# Mutating a nanobody against an FHA domain-containing protein

Target, an FHA domain-containing protein from a Verrucomicrobiae bacterium: MALLIYKDTGGRYFDFIVPSKPFTIGRSTMADVSIPDDERMSRVHCEIRREGGHYYIRDLDSKNGTWVNQERIKKSQIKFGDKIKVGHTILAFDS

Starting binder, a nanobody (VHH): EVQLVESGGGLVQPGGSLRLSCAASGRTDSIYYMGWFRQAPGQEREFVALIKWSGDDTDYSDSAKGRFTISRDNAKNTVYLQMNSLKPEDTGVYFCAAGRGYLLSRAYWGQGTQVTVSS

The site lay on the target's strand from Arg12 to Ile17, the following loop from Val18 to Lys21, and the N-terminus. In the binder's CDR3, Tyr102 and Leu104 made backbone-to-backbone hydrogen bonds with target Ile17 and Asp15, while Leu103 lay against target Phe14 and Phe16. CDR1 touched target Ile17, and CDR2 reached the loop and the N-terminus. Residues are numbered sequentially along each chain, not by an antibody scheme.

All structures and outcomes here were predicted by computer, and none was tested experimentally. Each variant was built from, and compared with, the best design so far, called the parent sequence.

1. Computed against the parent sequence, p.Leu104His was strongly negative for binding. In CDR3, Leu104 had rested against target Ile17 while its backbone hydrogen-bonded to target Asp15. With histidine, the binder could not be placed reliably on the target. A polar ring may have been a poor substitute for leucine beside a hydrophobic side chain. Leu104 was retained.

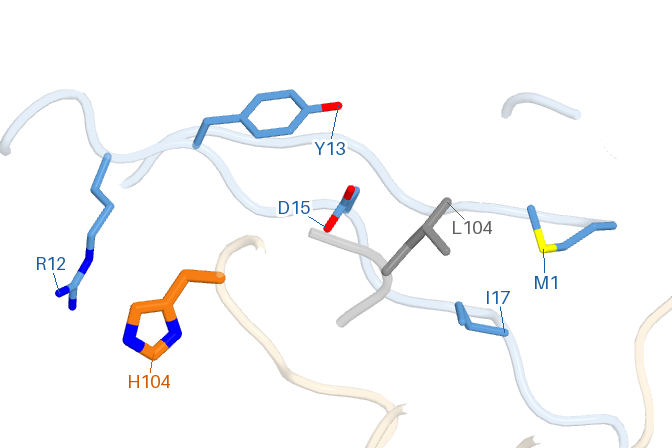
The p.Leu104His mutation overlaid on the parent pose, with the old side chain gray, the new one orange, and target Met1, Asp15 and Ile17 blue. Here and below, any dashes link polar atoms that lie close in one sampled model; the discussion ignores those that don't recur across predictions.

2. For the variant with p.Gly55Gln and p.Leu103Ile, predicted affinity rose relative to the parent sequence. Gly55 in CDR2 had made no lasting contact, and glutamine only grazed target Lys21. In CDR3, Ile103 kept leucine's contacts with target Phe14 and Phe16 and added packing against Asp15, although binder Asp57 stopped packing against target Ser20. Beta-branched isoleucine favors an extended backbone and may have suited this strand-like pairing, but neither mutation was tried alone. Both were carried forward.

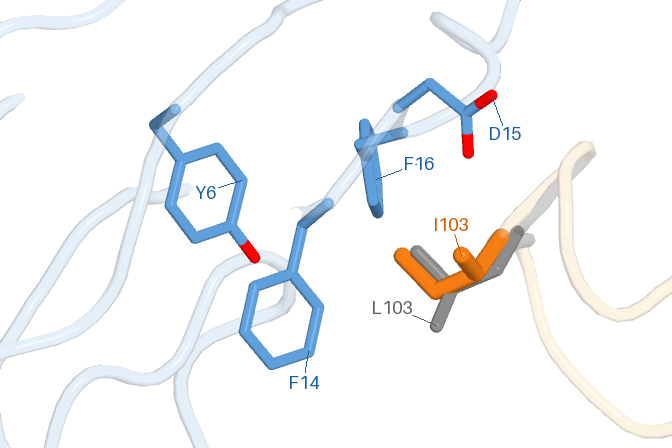
The p.Leu103Ile mutation beside target Tyr6, Phe14, Asp15 and Phe16.

3. Modelled with the target, the variant with p.Asp59Tyr and p.Arg106Lys associated far less readily than the parent sequence. Asp59 in CDR2 had only brushed target Met1 and Ala2. Arg106 in CDR3 had leaned on target Phe14, close to the like charge of target Arg12. No dependable complex emerged for the variant. Lysine kept the charge but lacked arginine's flat guanidinium group, and tyrosine added bulk, so either could have been responsible. Both were dropped.

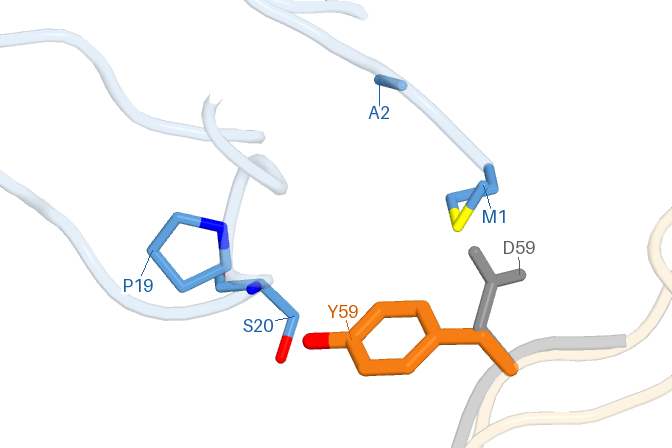
The p.Asp59Tyr mutation overlaid on the parent pose, near target Met1, Ala2, Pro19 and Ser20.

4. Adding p.Asp59Gly and p.Ile103Gly to the binder was predicted to make binding much weaker. Binder Asp59 had made only glancing contact, whereas Ile103 had covered target Phe14, Asp15 and Phe16. Glycine removed both side chains, and the binder's position became uncertain. Lost packing and a more flexible CDR3 offered a plausible explanation, though the mutations were not separated. The parent sequence stood.

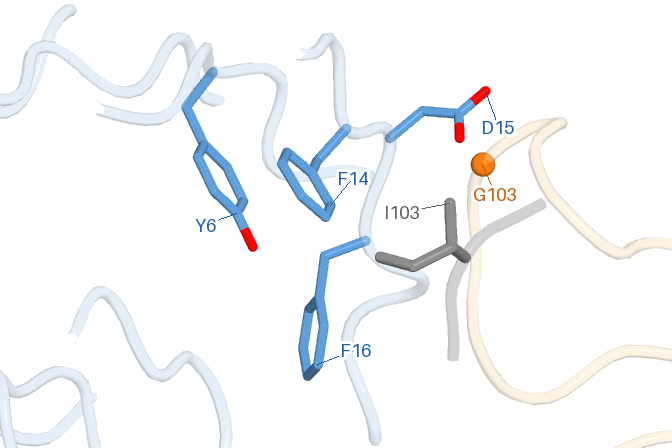
The p.Ile103Gly mutation overlaid on the parent pose, with target Phe14, Asp15 and Phe16.

5. Carrying p.Tyr33Phe and p.Ser105Glu, the nanobody was expected to be a far weaker binder than the parent sequence. Tyr33 in CDR1 had touched target Ile17, and Ser105 in CDR3 had hydrogen-bonded to target Asp15 through both backbone and side chain. The variant had no convincing binding mode and was discarded. Glutamate may have been repelled by that aspartate, although losing the tyrosine hydroxyl could also have mattered.

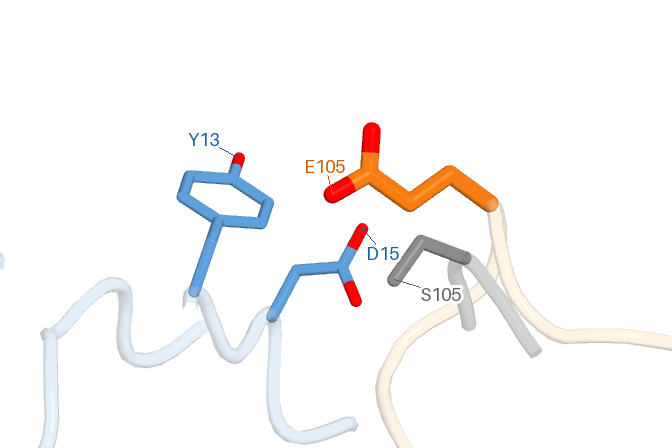
The p.Ser105Glu mutation overlaid on the parent pose, next to target Tyr13 and Asp15.

6. The pair p.Tyr102Trp and p.Leu104Val was computed to be strongly negative for binding against the parent sequence. Binder Tyr102 had packed against target Phe16, and binder Leu104 against target Leu3 and Ile17, while both paired with the target's backbone. The variant's contacts were too uncertain to interpret. A larger ring or a shorter aliphatic side chain could each have disturbed this fit, and neither was kept.

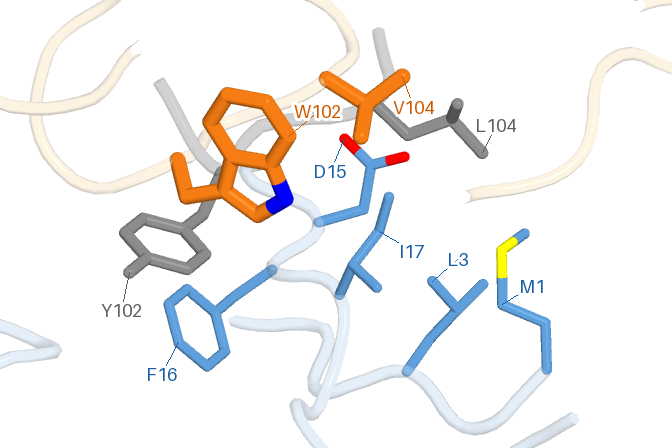
The p.Tyr102Trp and p.Leu104Val mutations with target Leu3, Asp15, Phe16 and Ile17.

7. With p.Tyr102Phe and p.Ser105Leu, the binder was predicted to associate much less readily than the parent sequence. Both CDR3 positions lost a hydroxyl, and no reliable pose was found. In principle, phenylalanine could still have met target Phe16, but leucine could not reproduce serine's side-chain hydrogen bond to target Asp15. That loss was a possible cause, though it was not isolated. The parent sequence was unchanged.

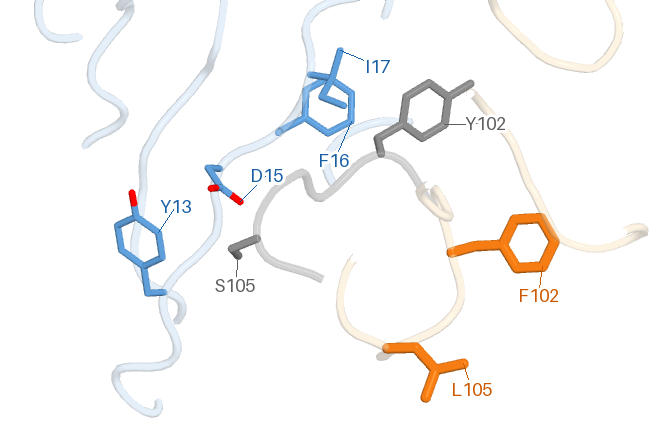
The p.Tyr102Phe and p.Ser105Leu mutations overlaid on the parent pose, with target Tyr13, Asp15, Phe16 and Ile17.

8. For the p.Lys52Arg variant, computed affinity for the target rose above that of the parent sequence. Lys52 in CDR2 had hydrogen-bonded to the backbone of target Val18 in the starting design, but in the parent sequence it only lay against target Pro19. Arginine made both contacts at once. Its longer reach and broad hydrogen-bonding head probably let it meet the backbone while staying on the proline. The mutation was carried forward.

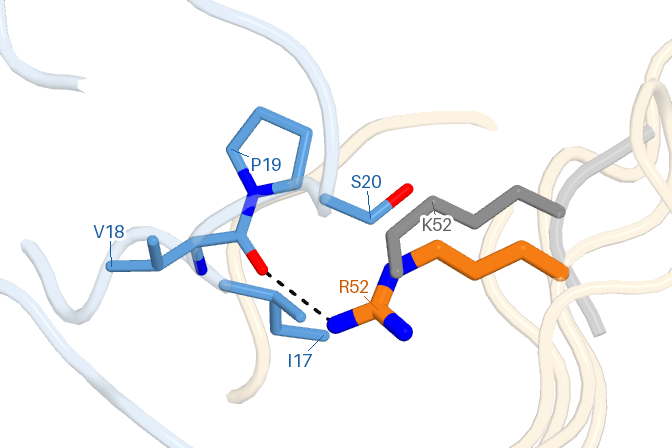
The p.Lys52Arg mutation beside target Ile17, Val18, Pro19 and Ser20.

9. Introducing p.Tyr102Phe and p.Ile103Leu was expected to weaken binding greatly. Binder Phe102 kept both the packing against target Phe16 and the backbone hydrogen bond to target Ile17. Leu103, a return to the starting residue, still met target Phe14 and Phe16 but no longer Asp15. This small change in contacts did not explain so large a setback. Neither mutation was adopted.

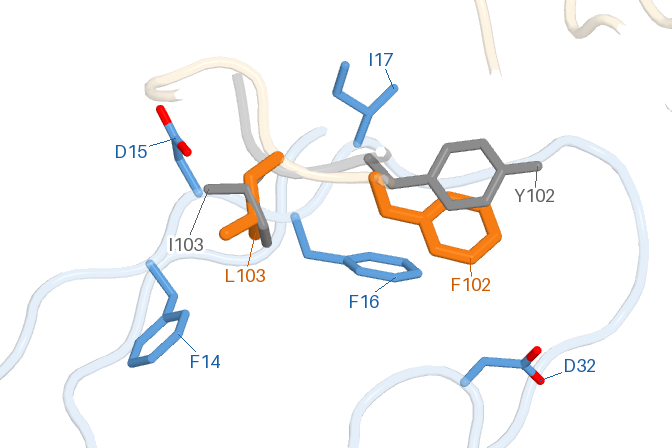
The p.Ile103Leu and p.Tyr102Phe mutations with target Phe14, Asp15, Phe16, Ile17 and Asp32.

10. Bearing p.Tyr33Val and p.Asp59Asn, the nanobody was predicted to be a much weaker binder than the parent sequence. Binder Tyr33 had rested on target Ile17, and binder Asp59 had skimmed target Met1 and Ala2. The variant could not be positioned with confidence. Valine may have been too short to replace the ring, though removing the charge at position 59 could also have contributed. Both were set aside.

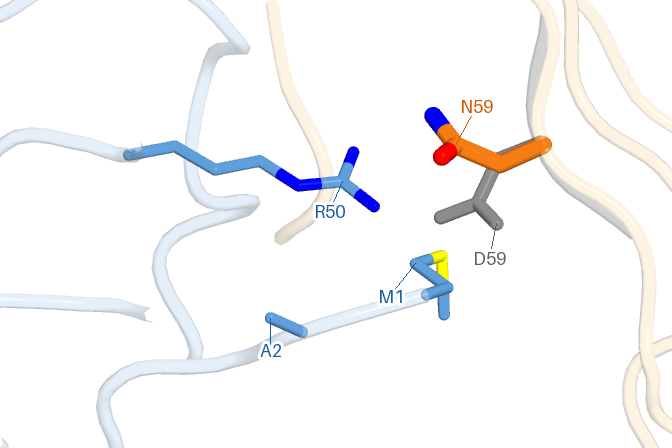
The p.Asp59Asn mutation overlaid on the parent pose, near target Met1, Ala2 and Arg50.

11. Computed against the parent sequence, p.Asp57Gly with p.Ile103Val was heavily negative for binding. Asp57 in CDR2 had hydrogen-bonded to target Ser20, and glycine had no side chain to do so. Valine kept isoleucine's branching but offered less surface to target Phe14, Asp15 and Phe16. Either loss might have explained why no trustworthy complex emerged. The parent sequence remained.

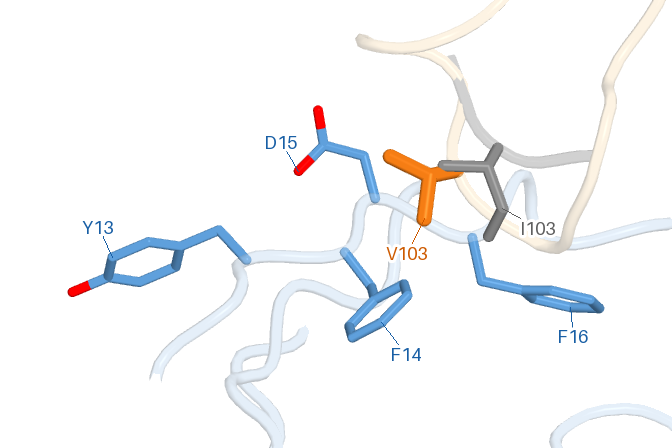
The p.Ile103Val mutation beside target Tyr13, Phe14, Asp15 and Phe16.

12. For p.Leu104Val alone, predicted affinity fell far below that of the parent sequence. Binder Leu104 had reached target Leu3 and Ile17, whereas the valine variant had no well-defined placement. This mutation was therefore damaging even without the tryptophan that accompanied it in variant 6. Together with the histidine result, it suggested that the position needed leucine's length and shape as well as its hydrophobicity. Leucine stayed.

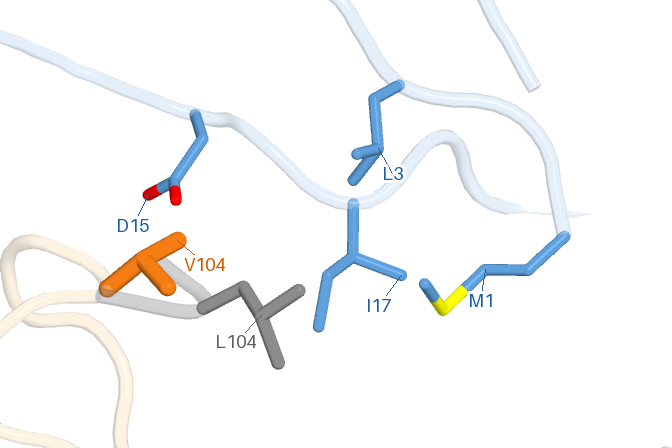
The p.Leu104Val mutation overlaid on the parent pose, with target Met1, Leu3, Asp15 and Ile17.

13. Adding p.Asp57Gly and p.Arg106Leu made modelled binding much weaker. Leucine removed a positive charge near target Arg12, which might have helped, but it also replaced the side chain lying on target Phe14. Glycine again removed the hydrogen-bond partner of target Ser20. The binding mode was unresolved, and because p.Asp57Gly was also present in variant 11, the outcome could not be pinned on position 106. Neither mutation was kept.

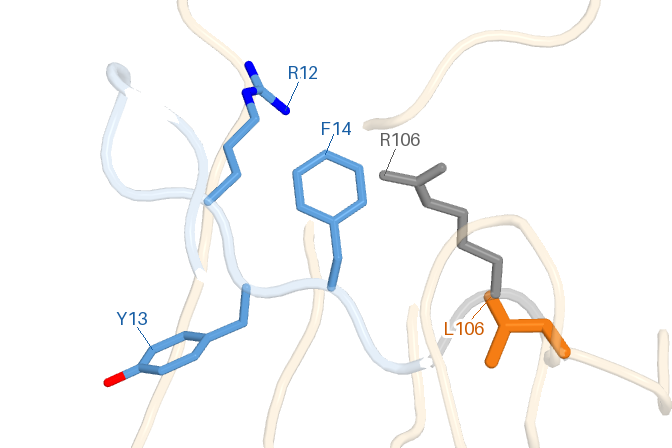
The p.Arg106Leu mutation next to target Arg12, Tyr13 and Phe14.

14. Carrying p.Tyr102Ser, the nanobody was expected to bind far more weakly than the parent sequence. Binder Tyr102 had set its ring against target Phe16 and its backbone against target Ile17. Serine had the same backbone groups available, yet gave no credible pose. The ring's packing therefore probably helped to hold the backbone pairing in place. Tyrosine was retained.

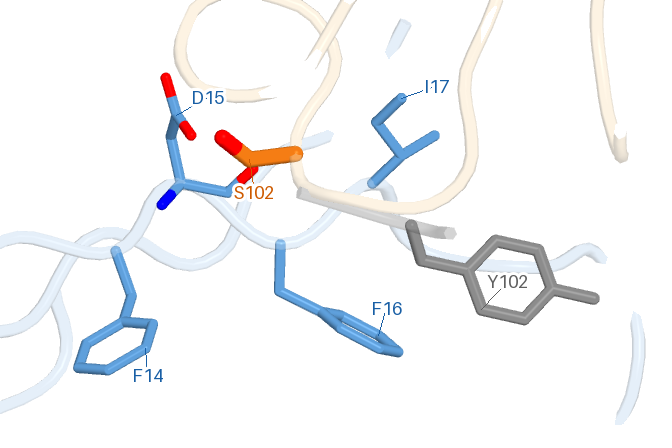
The p.Tyr102Ser mutation overlaid on the parent pose, with target Phe14, Asp15, Phe16 and Ile17.

15. Modelled with the target, the variant with p.Tyr102Asp and p.Ile103Phe associated far less readily than the parent sequence. The original CDR3 pair had spanned target Phe14 to Ile17. In the variant the binder shifted, both new residues merely grazed target Asp15, and binder Arg52 lost its hydrogen bond to target Val18. A charge replacing a ring, extra bulk beside it, or both may have dislodged the loop. The variant was discarded.

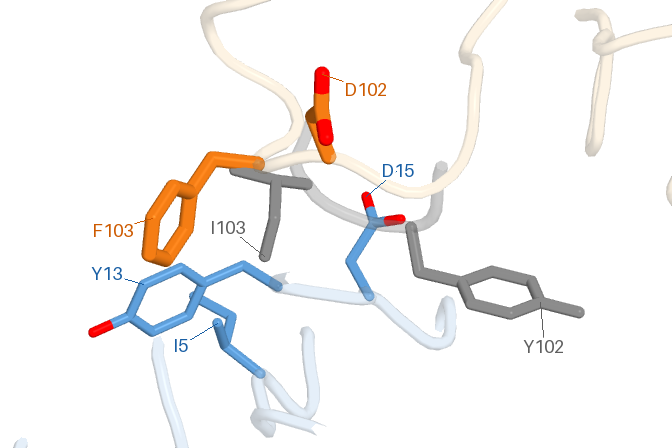
The p.Ile103Phe and p.Tyr102Asp mutations, with the parent binder overlaid on the variant's pose, near target Ile5, Tyr13 and Asp15.

16. The combination of p.Asp57Asn and p.Ser105Val was computed to be strongly negative for binding against the parent sequence. Binder Asp57 and Ser105 had hydrogen-bonded to target Ser20 and Asp15, respectively, and no firm contacts could be assigned to their replacements. Asparagine could in principle still hydrogen-bond, whereas valine's side chain could not. This pointed tentatively to the lost serine hydroxyl, without excluding the lost charge. Both mutations were dropped.

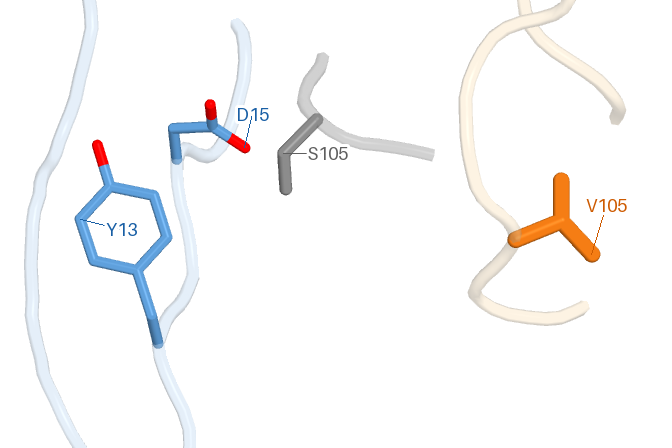
The p.Ser105Val mutation overlaid on the parent pose, beside target Tyr13 and Asp15.

The best design overall was variant 8, which carried p.Lys52Arg, p.Gly55Gln and p.Leu103Ile. It was predicted to bind far better than the starting nanobody, with moderate confidence in the modelled interface.

Final binder: EVQLVESGGGLVQPGGSLRLSCAASGRTDSIYYMGWFRQAPGQEREFVALIRWSQDDTDYSDSAKGRFTISRDNAKNTVYLQMNSLKPEDTGVYFCAAGRGYILSRAYWGQGTQVTVSS

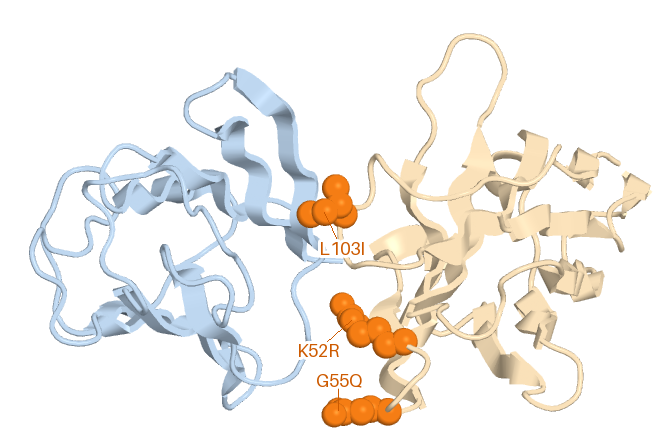
The whole final complex, with the target pale blue, the binder pale orange, and the side chains from p.Lys52Arg, p.Gly55Gln and p.Leu103Ile as orange spheres.

The predictions favored a binder whose CDR3 paired with the target strand through its backbone, supported by closely fitting side chains. These were tyrosine at 102 against target Phe16, isoleucine at 103 across target Phe14 to Phe16, leucine at 104 against target Leu3 and Ile17, and a small hydrogen-bonding serine at 105 for target Asp15. In CDR2, they favored arginine over lysine at 52 to engage target Val18 and Pro19. Around this core, the best design kept Tyr33 on target Ile17, Asp57 on target Ser20, Arg106 on target Phe14, and framework Phe37 and Phe47 on target Met1, although none of these was tested alone.

The clearest changes to avoid were histidine or valine at binder position 104 and serine at 102. Paired mutations also argued, less directly, against other replacements for Tyr102, shrinking or enlarging Ile103, replacing Asp57, or putting an acidic or hydrophobic residue at 105. Along this strand, the predictions favored preserving side-chain shape, since even leucine to valine carried a large computed cost.